# Shaping a minibinder against a UspA domain

The surface that this binder covered, on a UspA domain-containing protein from Aeromicrobium, centred on the exposed edge of a β-strand near the target's C-terminus. On one side lay a helix bearing a tryptophan and several polar residues. On the other lay a methionine-rich loop and a short helix with exposed leucines.

Target sequence: MTIAVAYRPDEFGRAALEWAAEHATTVDESIIVINISRGEPRLDAGFARGRDIQDMTEGLQSKGVSIEVRQTVGDNVSEAVLFEAEQAGATMIVVGIRRRSPVGKMLMGSVAQSILLDASVPVVAVKP

Starting binder, 63 residues: DRVRFLRTFEENGYLIQEFRYIGPKGKPITVFFIEKISDDPEDNAKLATPEEFAQLLREWIGL

Co-folded model of the target and the binder:
Amino acid sequence: MTIAVAYRPDEFGRAALEWAAEHATTVDESIIVINISRGEPRLDAGFARGRDIQDMTEGLQSKGVSIEVRQTVGDNVSEAVLFEAEQAGATMIVVGIRRRSPVGKMLMGSVAQSILLDASVPVVAVKP
Amino acid sequence: DRVRFLRTFEENGYLIQEFRYIGPKGKPITVFFIEKISDDPEDNAKLATPEEFAQLLREWIGL
Repeated sequence: MTIAVAYRPDEFGRAALEWAAEHATTVDESIIVINISRGEPRLDAGFARGRDIQDMTEGLQSKGVSIEVRQTVGDNVSEAVLFEAEQAGATMIVVGIRRRSPVGKMLMGSVAQSILLDASVPVVAVKP
Repeated sequence: DRVRFLRTFEENGYLIQEFRYIGPKGKPITVFFIEKISDDPEDNAKLATPEEFAQLLREWIGL
């Protein structure tokens, strides 16, 4: 069984992956890390550098985590994440959500919200 | 009701809150909201309640 992680090289993506890696180790499942750029990858802060994501996956692989990475470009990030998760046969999608605002209201980014609205499998929302 | 709180539990140092919800496509799915539990009680006082997450889900579905 495969856990899909909607990854960004920020606190949201790292929190999602951290939880997913610990969970996958516990239940002996594999991870697909999905990182989508909307346009120009070298100008997109949401797109991980290949070396950085490879270093991350090698670290997890050395700990026995079965992990694969999909980096691609898509006009609609949430649709691309859902598509890649479906193609991999993912049974769960993990996303990061924003920390609570000063008034206690939880916020979710537009990509995470769209994934939640369109997902056909369980969604795990991790707060960093 | 389109948002149903199921339970709160802890696993591997995380607080996990499980919901079932029916999104705009009409299909019920399970959602887990997960926060890391801190050694600092002050940080743990900031953990979200089930009602806070339920409200977030309702706002999304109500769109």

All structures were computed, and every verdict on binding came from a prediction about the interface, with nothing measured.

At the start, residues 30, 32 and 34 in the binder's third strand formed backbone hydrogen bonds with target V123, A125 and K127. The binder's second helix covered the target's loop and short helix. Each step below was compared with the parent sequence, meaning the best design up to that point, and mutations always refer to the binder.

## 1. N12L and W60Y

Together, N12L and W60Y came out far behind the starting sequence in the prediction. Binder N12 had hydrogen-bonded to target T26, and binder W60 had rested against target M108, Q113 and L116. The variant could not be placed reliably on the target, so its contacts were unknown, and neither mutation could be blamed separately. Both were dropped.

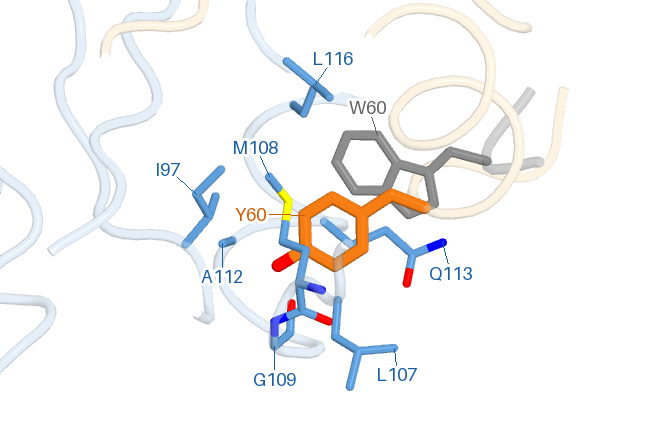
W60Y near target M108, Q113 and L116, with the variant laid onto the earlier design's pose, the old side chain in gray, the new one in orange and target residues in blue. Throughout, dashed lines are the polar contacts of just the one model drawn; the discussion ignores those that don't recur across predictions.

## 2. G23T and I34V

G23T with I34V was predicted to improve binding. Glycine had made no lasting contact, whereas threonine grazed target L116, L117 and A119. Valine preserved isoleucine's contacts with target W19, V124 and V126, along with the strand pairing. Elsewhere, binder E11 gained a hydrogen bond to target H23, and several nonpolar contacts came or went. The credit could not be divided, and both mutations entered the parent sequence.

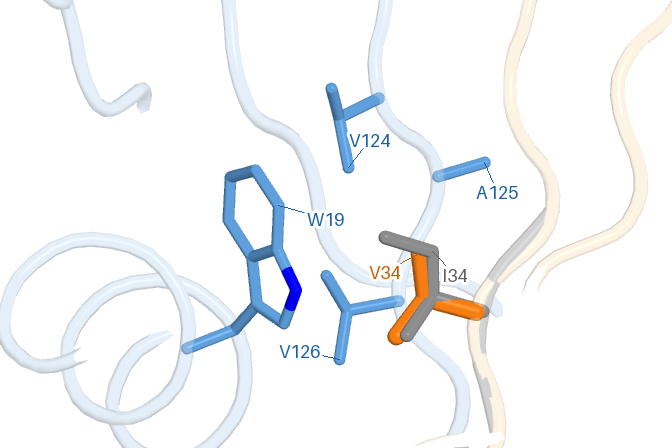
I34V among target W19, V124, A125 and V126.

## 3. F53Q and W60Q

The pair F53Q and W60Q left predicted binding about the same and was not kept. Binder position 53 exchanged nonpolar contact with target M106 for a hydrogen bond to target K127. Position 60 also lost target M106, but still met M108 and kept its backbone hydrogen bond to Q113. New polar contacts, including a salt bridge from binder E35 to target R99, may have offset the reduced burial.

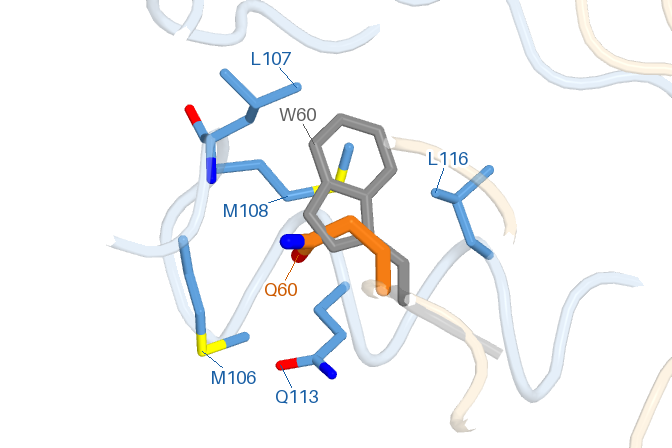
W60Q beside target M106, M108 and Q113.

## 4. P24T and F32I

In the prediction, P24T plus F32I came out behind the parent sequence, which was retained. Binder P24 had leaned on target L117, and threonine found no regular partner. Binder I32 reproduced phenylalanine's backbone bonds and its contact with target V124. The contacts therefore cast more suspicion on the loss of proline, which may also have stiffened its loop, although this step did not isolate it.

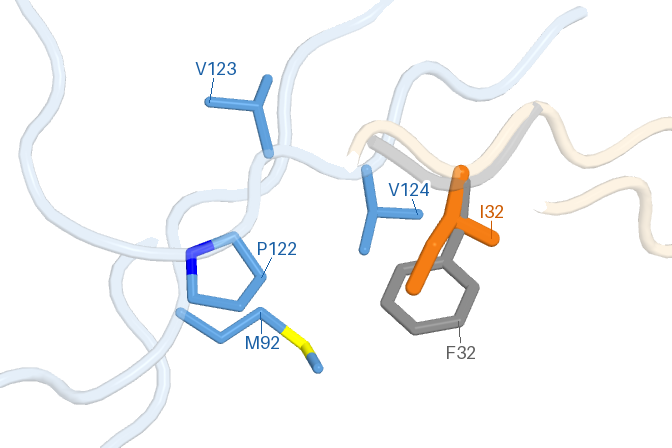
F32I near target P122, V123 and V124.

## 5. E11Q and K36E

Combining E11Q with K36E made little difference to predicted binding, and neither was carried forward. Binder position 11 lost its hydrogen bond to target H23, and position 36 lost its salt bridge to target E18. These polar links probably contributed little, as often happens where water competes for the same groups.

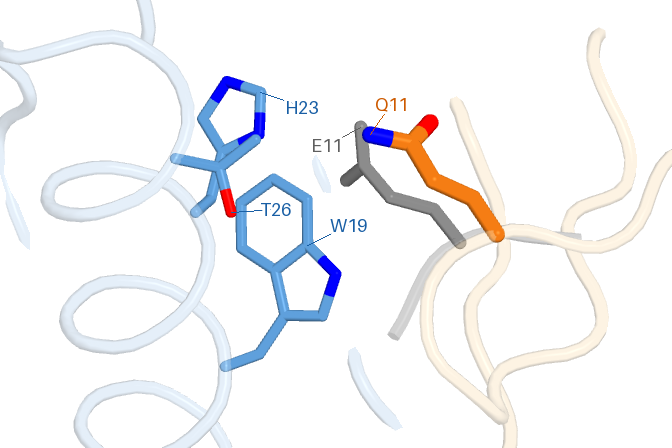
E11Q facing target W19, H23 and T26.

## 6. Y21F and L56M

Y21F and L56M came out about level with the parent sequence in the prediction and were set aside. Without its hydroxyl, binder residue 21 lost both its hydrogen bond to the backbone of target L116 and its packing there. Methionine at 56 reached target M108 in addition to M106. The changes may have cancelled, or each may have mattered little.

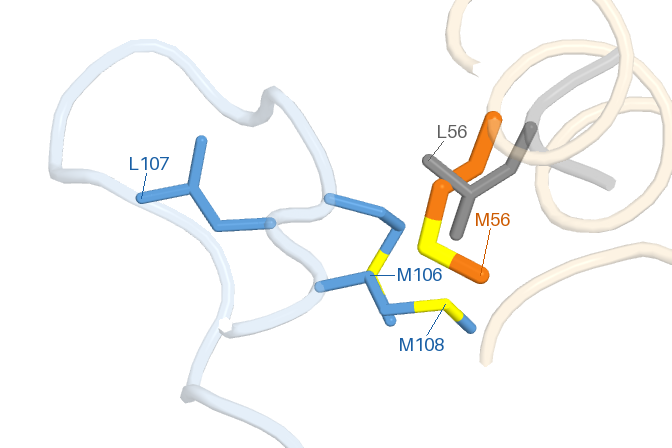
L56M against target M106, L107 and M108.

## 7. I29K and I61L

The variant carrying I29K and I61L came out ahead in the prediction. Binder I29 had lain against target A119 and S120, while lysine hydrogen-bonded to the backbone of A119. Leucine at 61 kept contact with target L117 and added L116. A donor plausibly suited the exposed loop backbone, and leucine the nonpolar helix face, but either could have supplied the gain. Both joined the parent sequence.

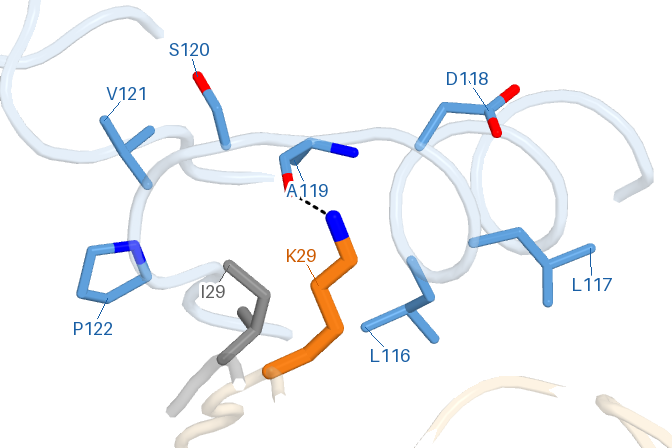
I29K beside the target stretch from L116 to P122, including A119 and S120.

## 8. F32R and F33V

F32R together with F33V was predicted to impair binding severely, and the pair was discarded. Arginine kept the backbone bonds at 32 but lost contact with target V124. The short valine scarcely reached target I97 and A125, which binder F33 had covered. Binder T30 also lost its backbone pairing with target V123, and binder E35 its salt bridge to target K127. Removing both rings appeared to loosen the central strand.

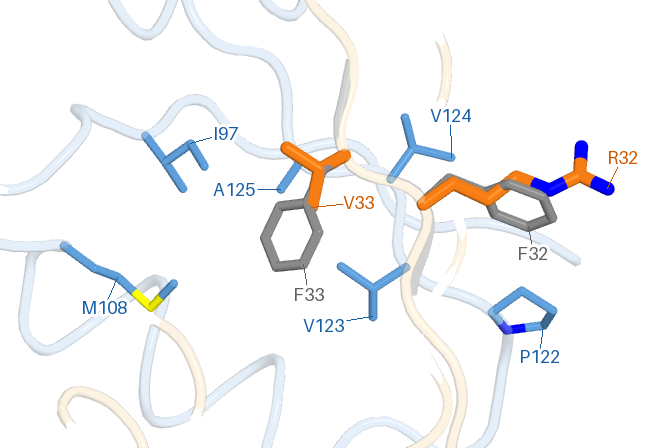
F32R and F33V with target I97, V123, V124 and A125.

## 9. Y14R and L56V

With Y14R and L56V, predicted binding hardly moved, so the parent sequence stood. Arginine kept tyrosine's contact with target W19 and added salt bridges to target E18 and E22. Valine at 56 still touched target M106. The added charge pairs brought no evident net benefit, perhaps because forming them required shedding water.

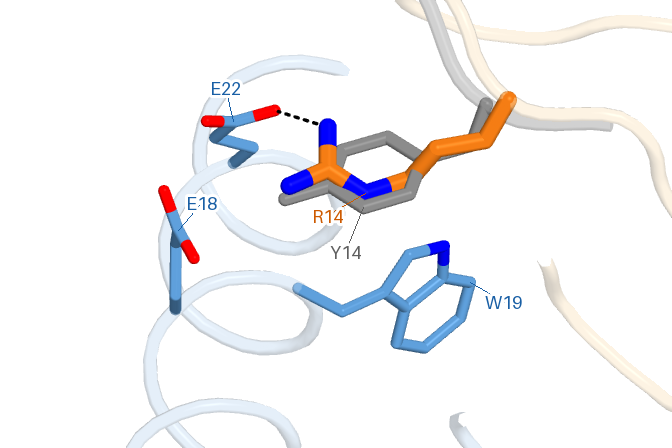
Y14R facing target E18, W19 and E22.

## 10. F32L

On its own, F32L roughly tied with the parent sequence in the prediction and was not adopted. Leucine maintained the backbone bonds to target V123 and A125 and the side-chain contact with V124. An aromatic ring thus seemed unnecessary at this binder position.

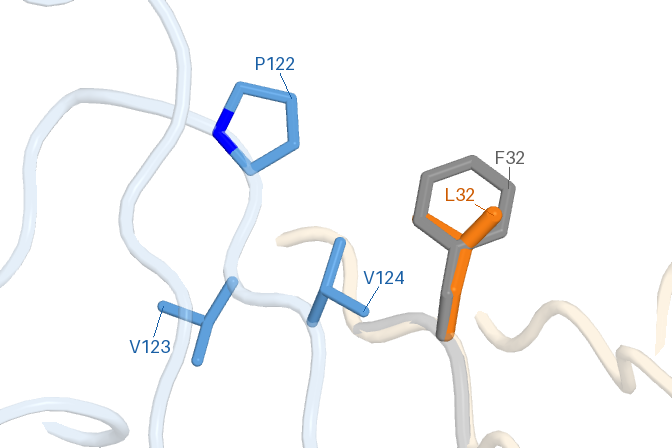
F32L over target P122, V123 and V124.

## 11. W60N

The single mutation W60N was predicted to improve binding and became part of the parent sequence. Tryptophan had spread across target M106, L107 and M108. Asparagine kept the M108 contact and the backbone hydrogen bond to target Q113, and added a hydrogen bond to the backbone of M108.

Binder A48, F53 and L56 also gained contacts with target M106, K127 and M108, respectively. A reasonable inference was that the small amide satisfied the loop's backbone while letting the neighbouring binder residues settle closer.

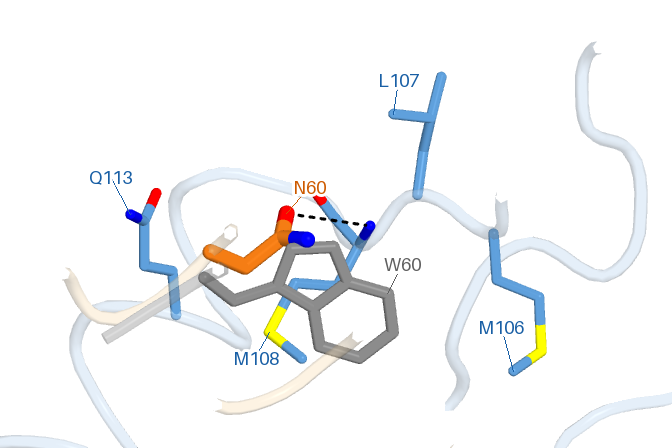
W60N beside target M106, L107, M108 and Q113.

## 12. F32I

Tested alone, F32I had no clear effect on predicted binding and was not retained. Like phenylalanine, isoleucine touched target V124 and paired with V123 and A125. This supported the idea that P24T had caused the setback in step 4, although the parent sequence had since changed.

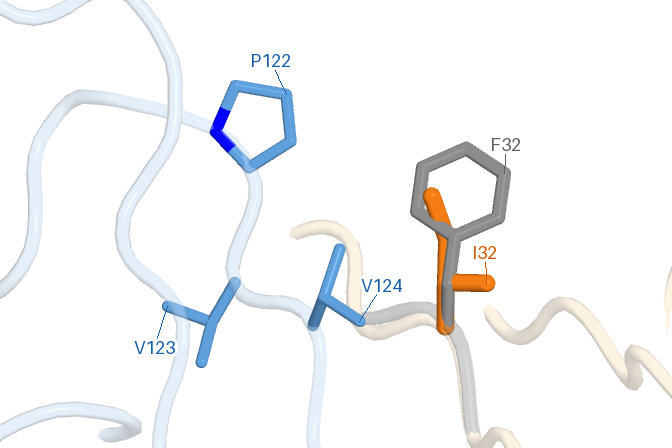
F32I alongside target P122, V123 and V124.

## 13. V34Y and E52V

V34Y and E52V put the design behind in the prediction, and both were dropped. Tyrosine met the same target residues as binder V34, including W19, V124 and V126, while position 52 only brushed target M106 before and after. Those contacts did not explain the result. Binder N12 lost its hydrogen bond to target T26 and binder F32 its contact with target V124, so the bulky ring may have shifted the fit, but E52V could not be excluded.

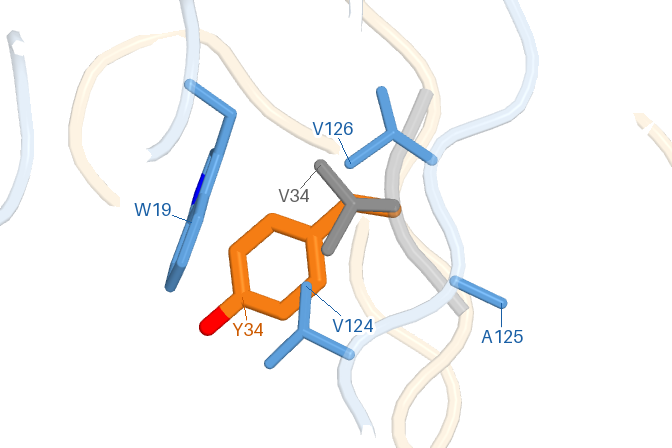
V34Y among target W19, V124, A125 and V126.

## 14. E11M

Predicted binding was essentially unchanged by E11M, which was not kept. Methionine gave up glutamate's hydrogen bond to target H23 and made only glancing contact there. As step 5 had suggested, that bond appeared dispensable.

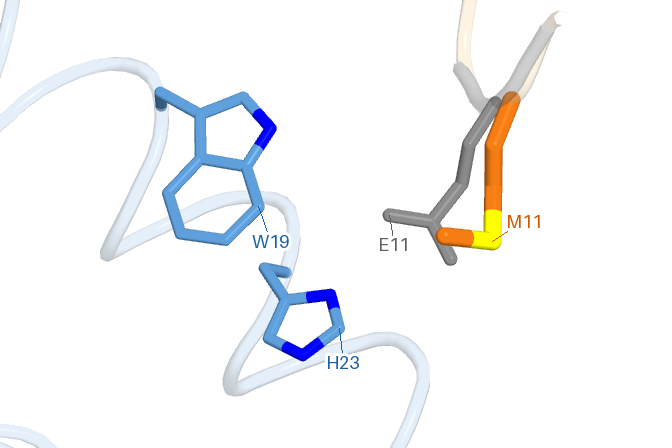
E11M near target W19 and H23.

## 15. T30M

T30M came out about even in the prediction, leaving the parent sequence in place. Both residues lay against target P122 and paired with the backbone of target V123. Because that hydrogen bond used main-chain atoms, it could presumably survive a change to a longer side chain.

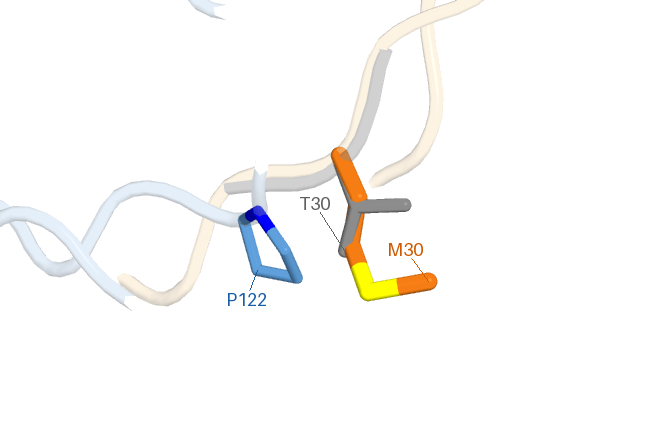
T30M next to target P122.

## 16. F32Y and N60Q

The combination of F32Y and N60Q was predicted neither to improve nor to impair binding appreciably, and it was not adopted. Tyrosine preserved the strand contacts at 32. Glutamine kept the hydrogen bond to the backbone of target M108, touched L107 and Q113, and hydrogen-bonded to the latter. Either amide seemed able to serve here. In step 3, however, glutamine had not formed the M108 bond, so its surroundings probably mattered.

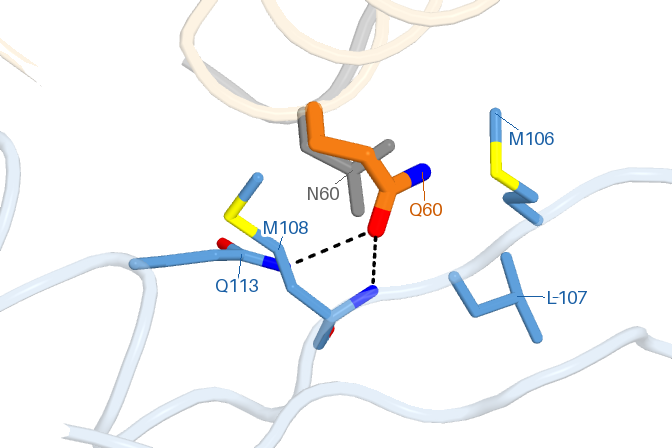
N60Q with target M106, L107, M108 and Q113.

## 17. A48S and L56M

A48S plus L56M roughly matched the parent sequence in the prediction and went no further. Serine lost alanine's contact with target M106 and only skimmed target R99 and K127. Methionine at 56 stayed on target M106 and M108 while trading L107 for I97. This patch seemed to accept nonpolar side chains of several shapes.

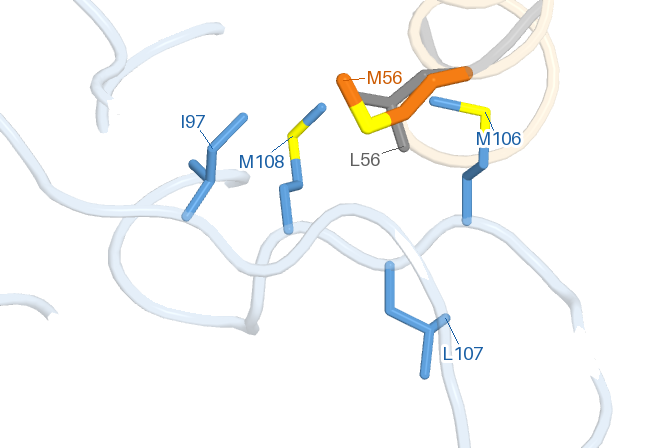
L56M near target I97, M106, L107 and M108.

## 18. Y14N

After Y14N, predicted binding remained much as before, and the parent sequence was kept. Tyrosine had rested on target W19, whereas asparagine hardly reached W19 or E22. The salt bridge from binder K36 to target E18 also disappeared. Along with step 9, this suggested that position 14 was permissive.

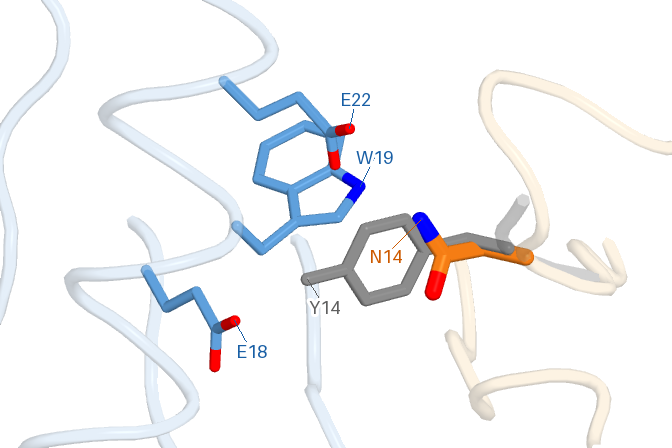
Y14N facing target E18, W19 and E22.

## 19. Y21I and F32P

Y21I with F32P was predicted to impair binding, and neither was carried forward. Isoleucine lost tyrosine's hydrogen bond to the backbone of target L116. Proline still touched target V124 and bonded to A125 but, having no amide hydrogen, lost the backbone bond to V123. Binder T30 lost its own bond to target V123 as well. Broken strand pairing was the likelier cause, since step 6 had tolerated loss of the tyrosine hydroxyl, but the two mutations were not separated.

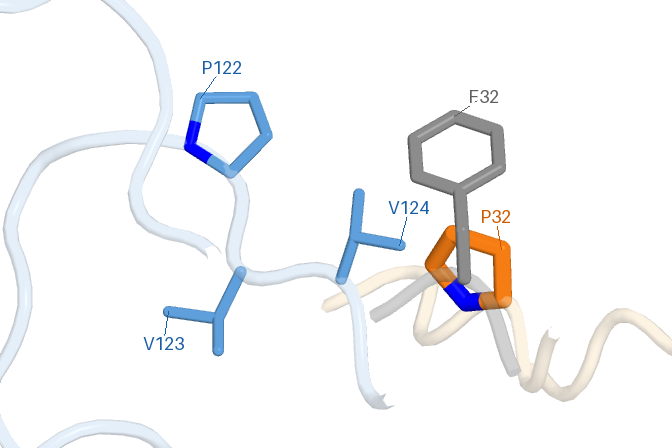
F32P beside target P122, V123 and V124.

## The best design and what the target favored

The best design was the one formed in step 11. It carried G23T, I29K, I34V, W60N and I61L, and came out far ahead of the start in the prediction, with a confidently modelled interface.

Final sequence: DRVRFLRTFEENGYLIQEFRYITPKGKPKTVFFVEKISDDPEDNAKLATPEEFAQLLRENLGL

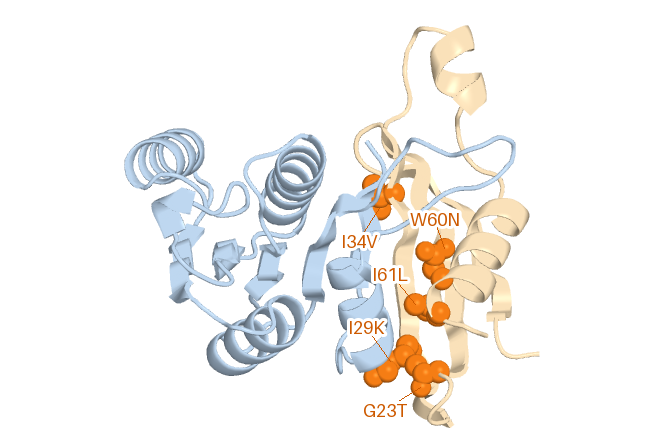
The whole final complex, with the target in pale blue, the binder in pale orange and side chains that differ from the start as orange spheres.

The predictions favored an intact binder strand from 30 to 34, paired with target V123, A125 and K127. Position 32 accepted phenylalanine, leucine, isoleucine or tyrosine against target V124. The best design kept binder F33 over target I97 and A125, and placed a compact branched residue at 34 against target W19 and V126.

Along the binder's second helix, the predictions favored an amide at 60 that bonded to the backbone of target M108, with W60N the only gain traced to a single mutation. Nonpolar residues at 56 and 61 covered the target's loop methionines and helix leucines. Threonine at 23 near target L117, and lysine at 29 bonded to the backbone of target A119, each belonged to a favorable pair. Binder positions 11, 14 and 36 tolerated change, and extra salt bridges in that region brought no predicted advantage.

The changes to avoid all came in pairs, so individual blame remained an inference. The predictions disfavored variants that put proline in the pairing strand, replaced its two phenylalanines with arginine and valine, placed a bulky ring at 34, removed binder P24, or combined N12L with W60Y.